Researcher: The target is an anti-sigma factor antagonist from Desulfovibrionaceae, and the binder is an antibody Fv.

Target sequence: MALNQIDEGGVVILAVDGNLDGEGTQALEEKVLSLLENGTTKLLFDFSGLDYINSSGLRVLVLAYQRLKKNSGLVAICGVKDYIQEVFEVSGYDKIFPLYSSRADALGGL

Starting design: VH: QVQLVQSGAEVKKPGASVKVSCKAFGYTFTSYPMHWVRQAPGQGLEWVGWIMTDSGKTNYAQKFQGRVTMTRDTSISTAYMELSRLRSDDTAVYYCARLHSGGFARAIWGQGTMVTVSS VL: DIQMTQSPSSVSASVGDRVTIACRASESISSDLNWYQQRPGKAPQLLIYAASKLHSGVPSRFSGSGSGTDFTLTINSLQPEDFATYYCQQDYSSPMTFGGGTKLEIK

This is the structural model for those sequences.
Amino acid sequence: MALNQIDEGGVVILAVDGNLDGEGTQALEEKVLSLLENGTTKLLFDFSGLDYINSSGLRVLVLAYQRLKKNSGLVAICGVKDYIQEVFEVSGYDKIFPLYSSRADALGGL
Amino acid sequence: QVQLVQSGAEVKKPGASVKVSCKAFGYTFTSYPMHWVRQAPGQGLEWVGWIMTDSGKTNYAQKFQGRVTMTRDTSISTAYMELSRLRSDDTAVYYCARLHSGGFARAIWGQGTMVTVSS
Amino acid sequence: DIQMTQSPSSVSASVGDRVTIACRASESISSDLNWYQQRPGKAPQLLIYAASKLHSGVPSRFSGSGSGTDFTLTINSLQPEDFATYYCQQDYSSPMTFGGGTKLEIK
């Protein structure tokens, strides 16, 4: 799993390549908690390179949502593959997270 | 009807290579990864690896690293698995599968391809 | 890699019996566990996903339970078509791994 941070117009973008499982999920959680502690208010997960996500990966996204919502912040997701889209739809998270087809669309909506 | 159709049985000598094909029908091939799983006679299921059918990116079980190559041809919705330097303990039925991943995608298995490695 | 241990390796039972099959993960996999049925000479078929959810078309006599490391497949009132081999499989972490299987035989 590779994790890259990009800062764009007041939005922190986390681009994830590979798997959100095991060690990958731990790395993402640590990064998200650090960003939140340092005052991040707008967070975009770019999942265009995401191959796999498990229940622990989903819990990190929920953590980010809950913390940002409490502080009047925003979280969104972009670039999910069709089978990952199914994961969000079955779990109901498509109704919680704004899902965009691309990074540009997501930045336009945040 | 959604299905995966594999190439026919193969008999190989030790040291040879085998290439098994898996053609997808009834769904958008590039929307789902393709897994390969094998089963030695009388034994359990063993995951070999997967290929992301849209990008061609692969992930192999460590046991097969260096001996397996997975490819695909998106124009004919077909995935391939090639195993080189065959040995007798590679004798197995090889399945392609669209596995249930993240708990949500429908699992679909090919019919299996028997590969026999004997001198 | 996450190791999956099934028990028993085989069980002999009669039509109408209740059978319980256990699956244990070497580390927590939350509820990311699937159960497959494999009849002789056939490819495996999904029975249960997410530890407890029945796949479409699977009879209600099948049920799954558990989370974390300990999981159970239960078959109530066995039918003749249920004599097969059953596999658990985790999809929590790559590589996906399977249990060793449980062969369910007619007594």
């Amino acid at each position: 799993m590779a994790l890259n941070q990009i800062d764009e117009g007041g939005v922190v973008i986390l681009a994830v390549d590979g798997n959100l499982d095991g060690e990958g999920t731990q790395a993402l959680e640590e990064k998200v908690l650090s960003l939140l502690e340092n005052g991040t208010t707008k967070l975009l997960f770019d999942f265009s390179g995401l191959d796999y996500i498990n229940s622990s990966g989903l819990r990190v996204l929920v953590l980010a949502y809950q913390r940002l919502k409490k502080n009047s912040g925003l979280v969104a997701i972009c670039g999910v593959k069709d089978y990952i889209q199914e994961v969000f739809e079955v779990s109901g998270y498509d109704k919680i997270f704004p899902l965009y087809s691309s990074r540009a669309d997501a930045l336009g909506g945040l | 009807q959604v299905q995966l159709v594999q190439s026919g049985a193969e008999v190989k000598k030790p040291g040879a290579s085998v290439k098994v094909s898996c053609k997808a029908f009834g769904y958008t091939f590039t929307s789902y990864p393709m897994h390969w799983v094998r089963q030695a006679p009388g034994q359990g299921l063993e995951w070999v690896g997967w290929i992301m059918t849209d990008s061609g990116k692969t992930n192999y079980a460590q046991k097969f690293q260096g001996r397996v190559t997975m490819t695909r041809d998106t124009s004919i919705s077909t995935a391939y698995m090639e195993l080189s330097r065959l040995r007798s303990d590679d004798t197995a039925v090889y399945y392609c599968a669209r596995l249930h991943s993240g708990g949500f995608a429908r699992a679909i298995w090919g019919q299996g391809t028997m590969v026999t490695v004997s001198s | 890699d996450i190791q999956m241990t099934q028990s028993p390796s085989s069980v002999s039972a009669s039509v109408g019996d209740r059978v319980t099959i256990a699956c244990r993960a070497s580390e927590s996999i939350s509820s990311d566990l699937n159960w497959y049925q494999q009849r002789p000479g056939k490819a495996p078929q999904l029975l249960i996903y997410a530890a407890s959810k029945l796949h479409s078309g699977v009879p209600s006599r099948f049920s799954g339970s558990g989370s974390g490391t300990d999981f159970t497949l239960t078959i109530n009132s066995l039918q003749p078509e249920d004599f097969a081999t059953y596999y658990c499989q985790q999809d929590y972490s790559s590589p996906m791994t399977f249990g060793g299987g449980t062969k369910l035989e007619i007594k």

How does the starting design sit on the target?

Modeller: It has no reliably predicted placement. All structures and binding effects here are computed, and none is measured. Residues are numbered sequentially along each chain, without an antibody numbering scheme. Each step is compared with the parent sequence, meaning the best design so far.

Researcher: The first substitution is light S30D, in CDR-L1. What does it do?

Modeller: With the starting pose uncertain, the serine has no contacts to assign. The substitution is expected to help, and it enters the parent sequence. The aspartate forms a salt bridge with target R59 and a hydrogen bond to target S56. Pairing a negative charge with that arginine probably helps locate the light chain against the target helix.

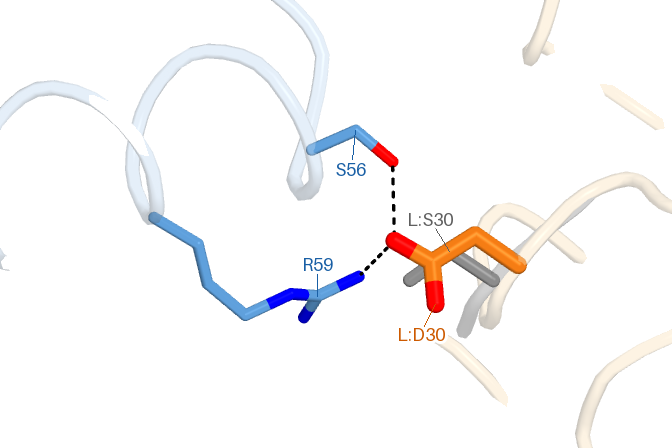
Light S30D near target S56 and R59, with the old binder laid onto the new pose, the old side chain gray, the new one orange and target residues blue. These views use one predicted model apiece and draw its polar contacts as dashes; only those that persist from model to model count as bonds in the text.

Researcher: What about heavy P33Y/light Y49F?

Modeller: Heavy P33, in CDR-H1, rests against target Y83, while the framework residue light Y49 contacts target V90. The pair is predicted to bind far worse, with no dependable pose. A bulky tyrosine may not fit where the compact proline sits, or the light chain may need its hydroxyl. This step cannot separate the two.

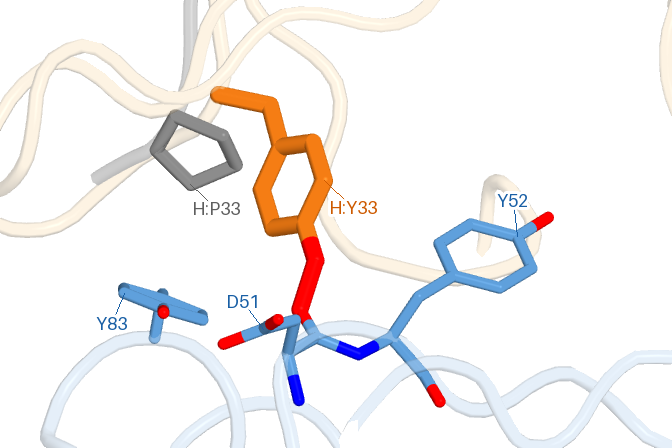
Heavy P33Y with target D51, Y52 and Y83.

Researcher: And light S93N, in CDR-L3?

Modeller: The serine lies against target D21. Predicted binding is about the same, so the parent sequence stays. Asparagine makes a hydrogen bond to the backbone of target G22, apparently trading one modest contact with this loop for another.

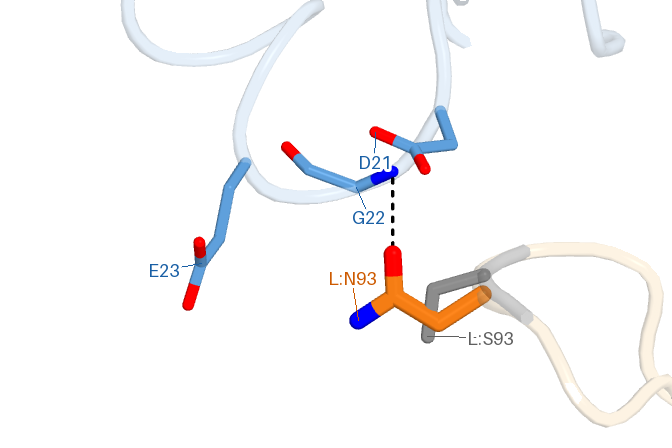
Light S93N with target D21, G22 and E23.

Researcher: How does heavy Y32L fare?

Modeller: This CDR-H1 tyrosine presses against target Y83 and E86 and hydrogen-bonds to the glutamate. Leucine is expected to hurt a great deal, and the binder's placement becomes uncertain. Although hydrophobic, leucine has neither a flat ring nor a hydroxyl, so it probably cannot serve both the aromatic and the acidic neighbour on this helix.

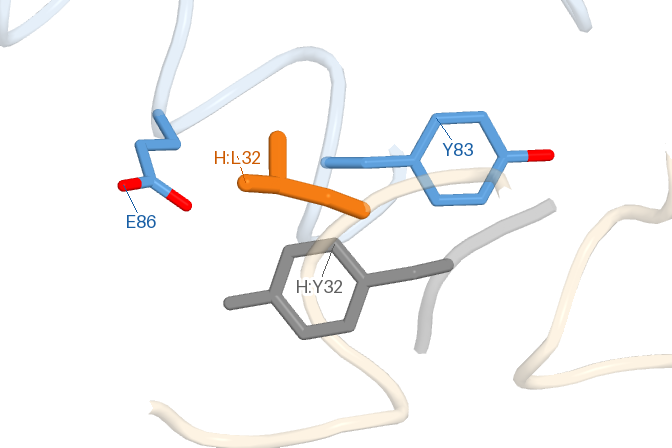
Heavy Y32L with target Y83 and E86.

Researcher: What happens with heavy D54K/light S31Y?

Modeller: Heavy D54, in CDR-H2, has a salt bridge with target K81, and light S31, in CDR-L1, only grazes target R59. This variant is predicted to bind much worse and has no trustworthy pose. Replacing an attractive pair with two positive charges is a plausible cause, though the added bulk at light 31 could contribute.

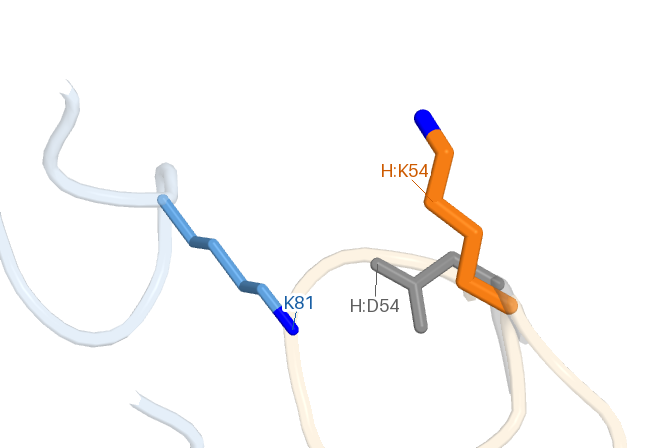
Heavy D54K near target K81, with the variant laid onto the parent's pose.

Researcher: What about light Y92L, back in CDR-L3?

Modeller: The tyrosine leans on target G22, and its backbone hydrogen-bonds to target N54 and to the backbone of target G22. Binding is predicted to be far worse, with no clear placement. Leucine could in principle make the same backbone bonds, which suggests that the ring supplies packing or holds the loop where those bonds can form.

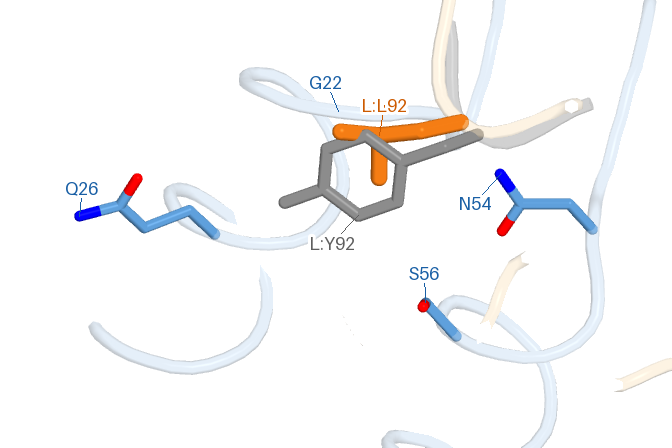
Light Y92L with target G22, Q26, N54 and S56.

Researcher: And the combination heavy K57Y/light S93K?

Modeller: Heavy K57, in CDR-H2, forms a salt bridge with target D51, and light S93 touches target D21. Together the substitutions are expected to hurt badly, leaving no reliable contacts to inspect. Either the ring at heavy 57 or the long charged side chain at light 93 may be hard to accommodate, but neither can be singled out.

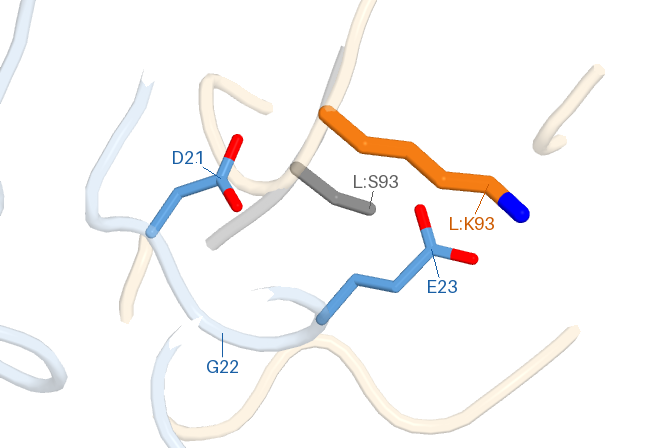
Light S93K with target D21, G22 and E23.

Researcher: What does light S31R do on its own?

Modeller: The serine makes only glancing contact with target R59. Arginine is expected to make little difference and is not kept. It finds no consistent partner on the target, so it may turn toward solvent and avoid the nearby positive charge.

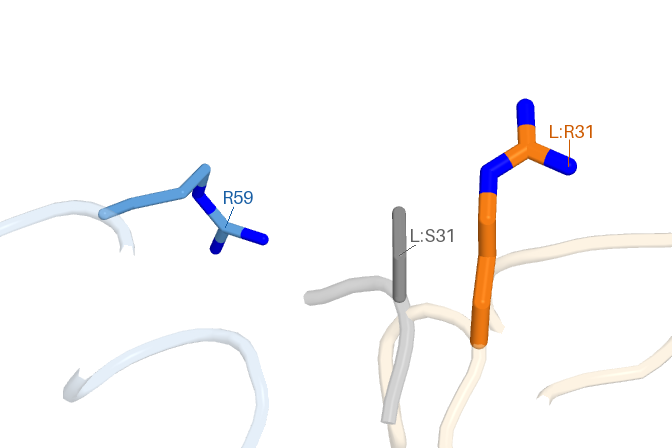
Light S31R with target R59.

Researcher: How about heavy Y32P?

Modeller: This again replaces the ring against target Y83 and E86, along with its hydrogen bond to the latter. The variant is predicted to bind worse, and its pose is unresolved. Like leucine, proline lacks the aromatic ring and hydroxyl, which is the likely shared problem. It may also constrain the loop.

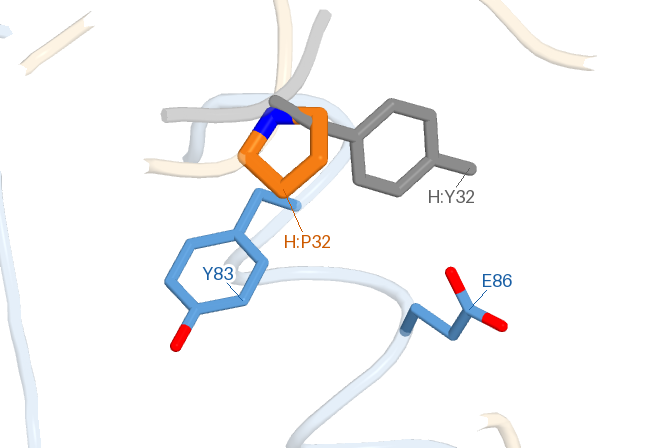
Heavy Y32P with target Y83 and E86.

Researcher: The next step is heavy L99Y/light D91V. What follows?

Modeller: Heavy L99, in CDR-H3, has no persistent target contact, while light D91, in CDR-L3, hydrogen-bonds through its backbone to target Y52. The pair is predicted to bind better, and both substitutions join the parent sequence. Valine keeps the backbone bond, the new tyrosine has no stable target contact, and light Y92 stops packing against target G22. These contacts do not explain the gain. Removing a charge beside an aromatic surface or improving loop packing might, but neither substitution is isolated.

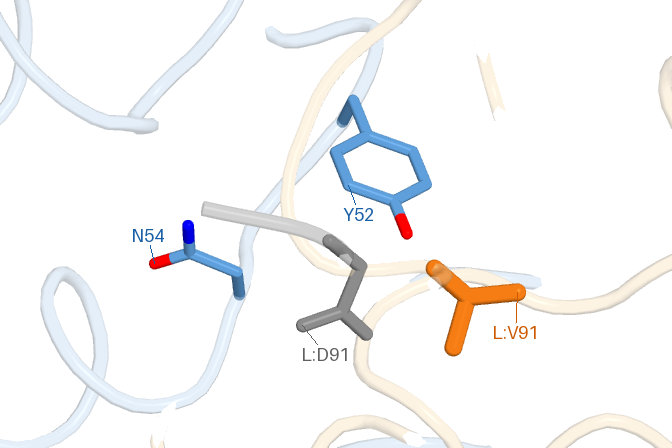
Light D91V with target Y52 and N54.

Researcher: What about heavy R106L/light M96F?

Modeller: Heavy R106, in CDR-H3, just brushes target E86, and light M96, in CDR-L3, sits against target Y52. This step is expected to help greatly, and both substitutions are carried forward. Phenylalanine also packs against target Y52, while leucine has no lasting target contact.

Elsewhere, heavy S31 gains a backbone-to-backbone hydrogen bond with target Y83, and heavy Y99 now rests on that same residue. Target E86 loses its hydrogen bond from heavy H100 and gains one from the backbone of heavy G102. Ring-to-ring packing and a resettled CDR-H3 may together improve the fit, so the credit belongs to the pair.

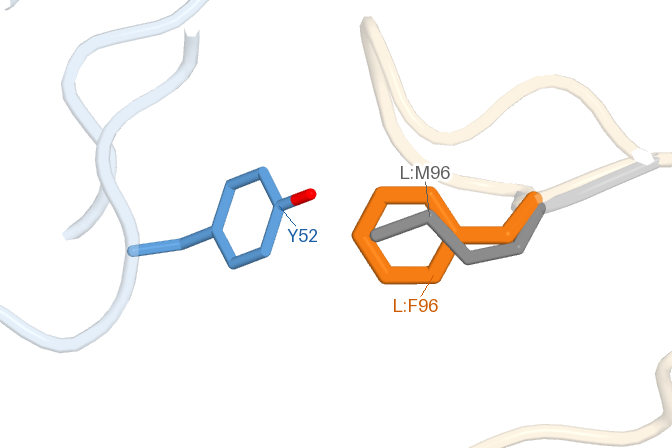
Light M96F with target Y52.

Researcher: How does heavy K57R compare?

Modeller: The lysine pairs with target D51. With arginine, predicted binding is essentially unchanged, and the lysine stays. Arginine preserves the salt bridge, and the backbone of light S94 gains a hydrogen bond to target D21. However, the arginine also lies close to the positive target K81, which may offset any benefit.

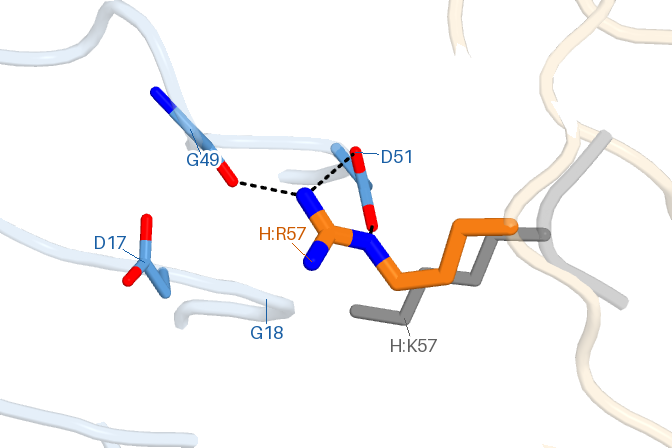
Heavy K57R with target D17, G18, G49 and D51.

Researcher: And heavy K57N?

Modeller: This replaces the same partner of target D51 with a neutral amide. It is expected neither to help nor to hurt appreciably, and it is not adopted. Asparagine scarcely reaches target D51, and light D32 loses its packing against target S55. The salt bridge therefore seems dispensable in this parent sequence, perhaps because water competes for both charges.

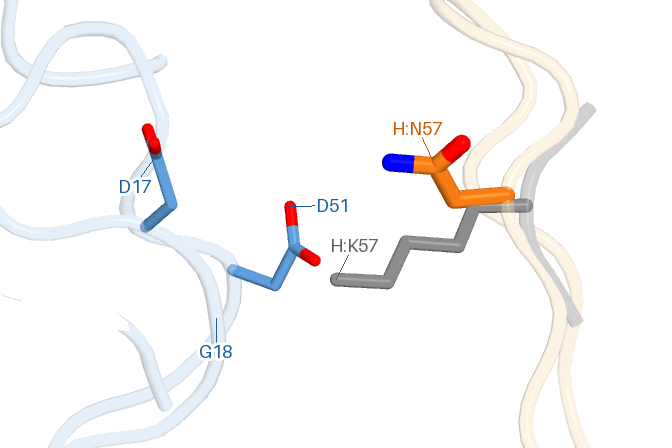
Heavy K57N with target D17, G18 and D51.

Researcher: What of heavy G102A/F104L, both in CDR-H3?

Modeller: The glycine's backbone bonds to target E86, and the phenylalanine nestles among target Y52, I53, Y83, I84 and V87. The variant is predicted to bind far worse. Of those five neighbours, leucine retains only target Y52 and V87. Alanine merely skims target V90, without the glycine's hydrogen bond, and heavy S31 loses its backbone bond with target Y83. Leucine probably underfills the hydrophobic patch, and alanine may disfavor a backbone shape that glycine allows. Their separate costs are unknown.

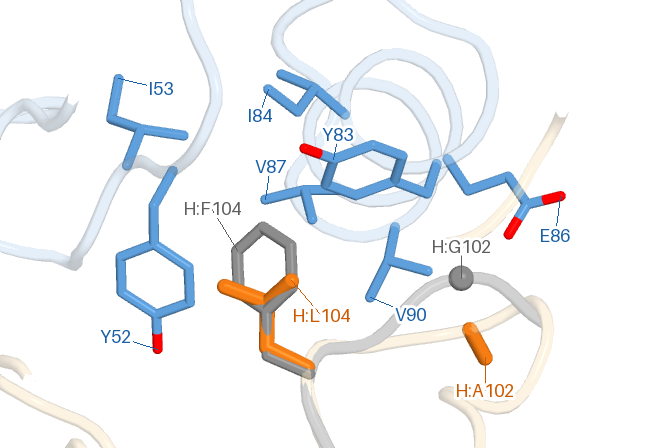
Heavy G102A/F104L with target Y52, I53, Y83, I84, E86, V87 and V90.

Researcher: What does heavy Y99F do?

Modeller: The tyrosine lies against target Y83. Phenylalanine is predicted to bind about as well, so the parent sequence stands. The new ring touches both target Y52 and Y83, while heavy F104 loses contact with the latter. The packing appears to be redistributed, with little dependence on the hydroxyl.

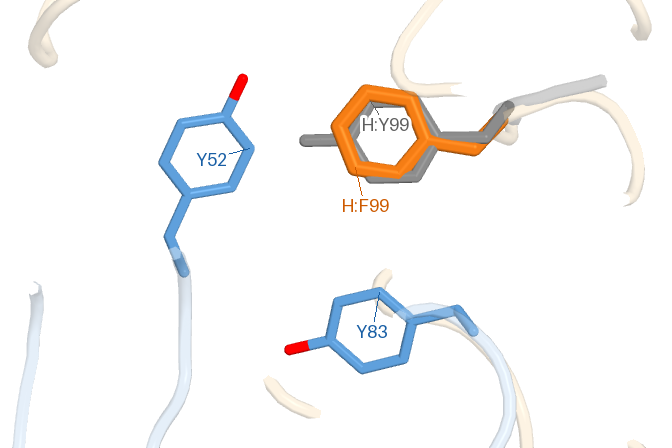
Heavy Y99F with target Y52 and Y83.

Researcher: Which design is best overall?

Modeller: The one carrying heavy L99Y/R106L and light S30D/D91V/M96F. It is predicted to bind far better than the start, with a confidently modelled interface.

Final design: VH: QVQLVQSGAEVKKPGASVKVSCKAFGYTFTSYPMHWVRQAPGQGLEWVGWIMTDSGKTNYAQKFQGRVTMTRDTSISTAYMELSRLRSDDTAVYYCARYHSGGFALAIWGQGTMVTVSS VL: DIQMTQSPSSVSASVGDRVTIACRASESIDSDLNWYQQRPGKAPQLLIYAASKLHSGVPSRFSGSGSGTDFTLTINSLQPEDFATYYCQQVYSSPFTFGGGTKLEIK

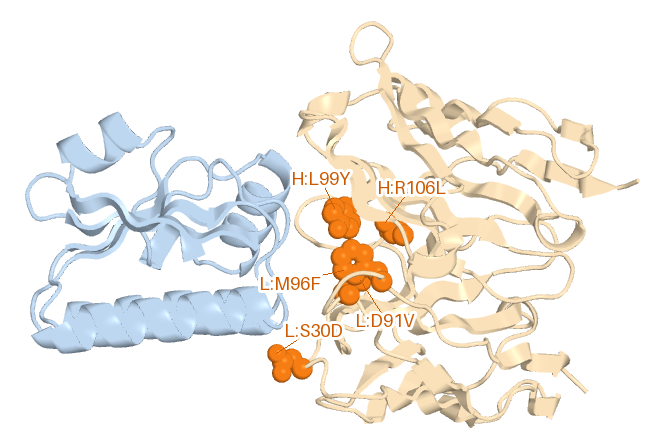
The whole final complex, with the target pale blue, the binder pale orange and side chains that differ from the start as orange spheres.

Researcher: So what does this target want from a binder?

Modeller: The predictions favor an aromatic core around target Y52 and Y83. Heavy F104 spans both, heavy W50 and light F96 meet the first, and heavy Y32, P33 and Y99 meet the second. Tyrosine is preferred to the alternatives tried at heavy 32 and light 92, while heavy 99 accepts tyrosine or phenylalanine. Nonpolar residues at light 91 and heavy 106 accompany better predicted binding, though each comes as part of a pair.

Around that core, the predictions favor aspartate at light 30, facing target R59. The modelled interface also has light D32 hydrogen-bonding to target S55, heavy S31 to target D82, and heavy D54 pairing with target K81. There is some latitude for arginine at light 31, asparagine at light 93, and either at heavy 57.

They disfavor leucine or proline at heavy 32 and leucine at light 92. On the less certain evidence of paired substitutions, they also argue against a bulky residue at heavy 33, a positive charge at heavy 54, heavy K57Y with light S93K, and giving up the glycine and phenylalanine at heavy 102 and 104.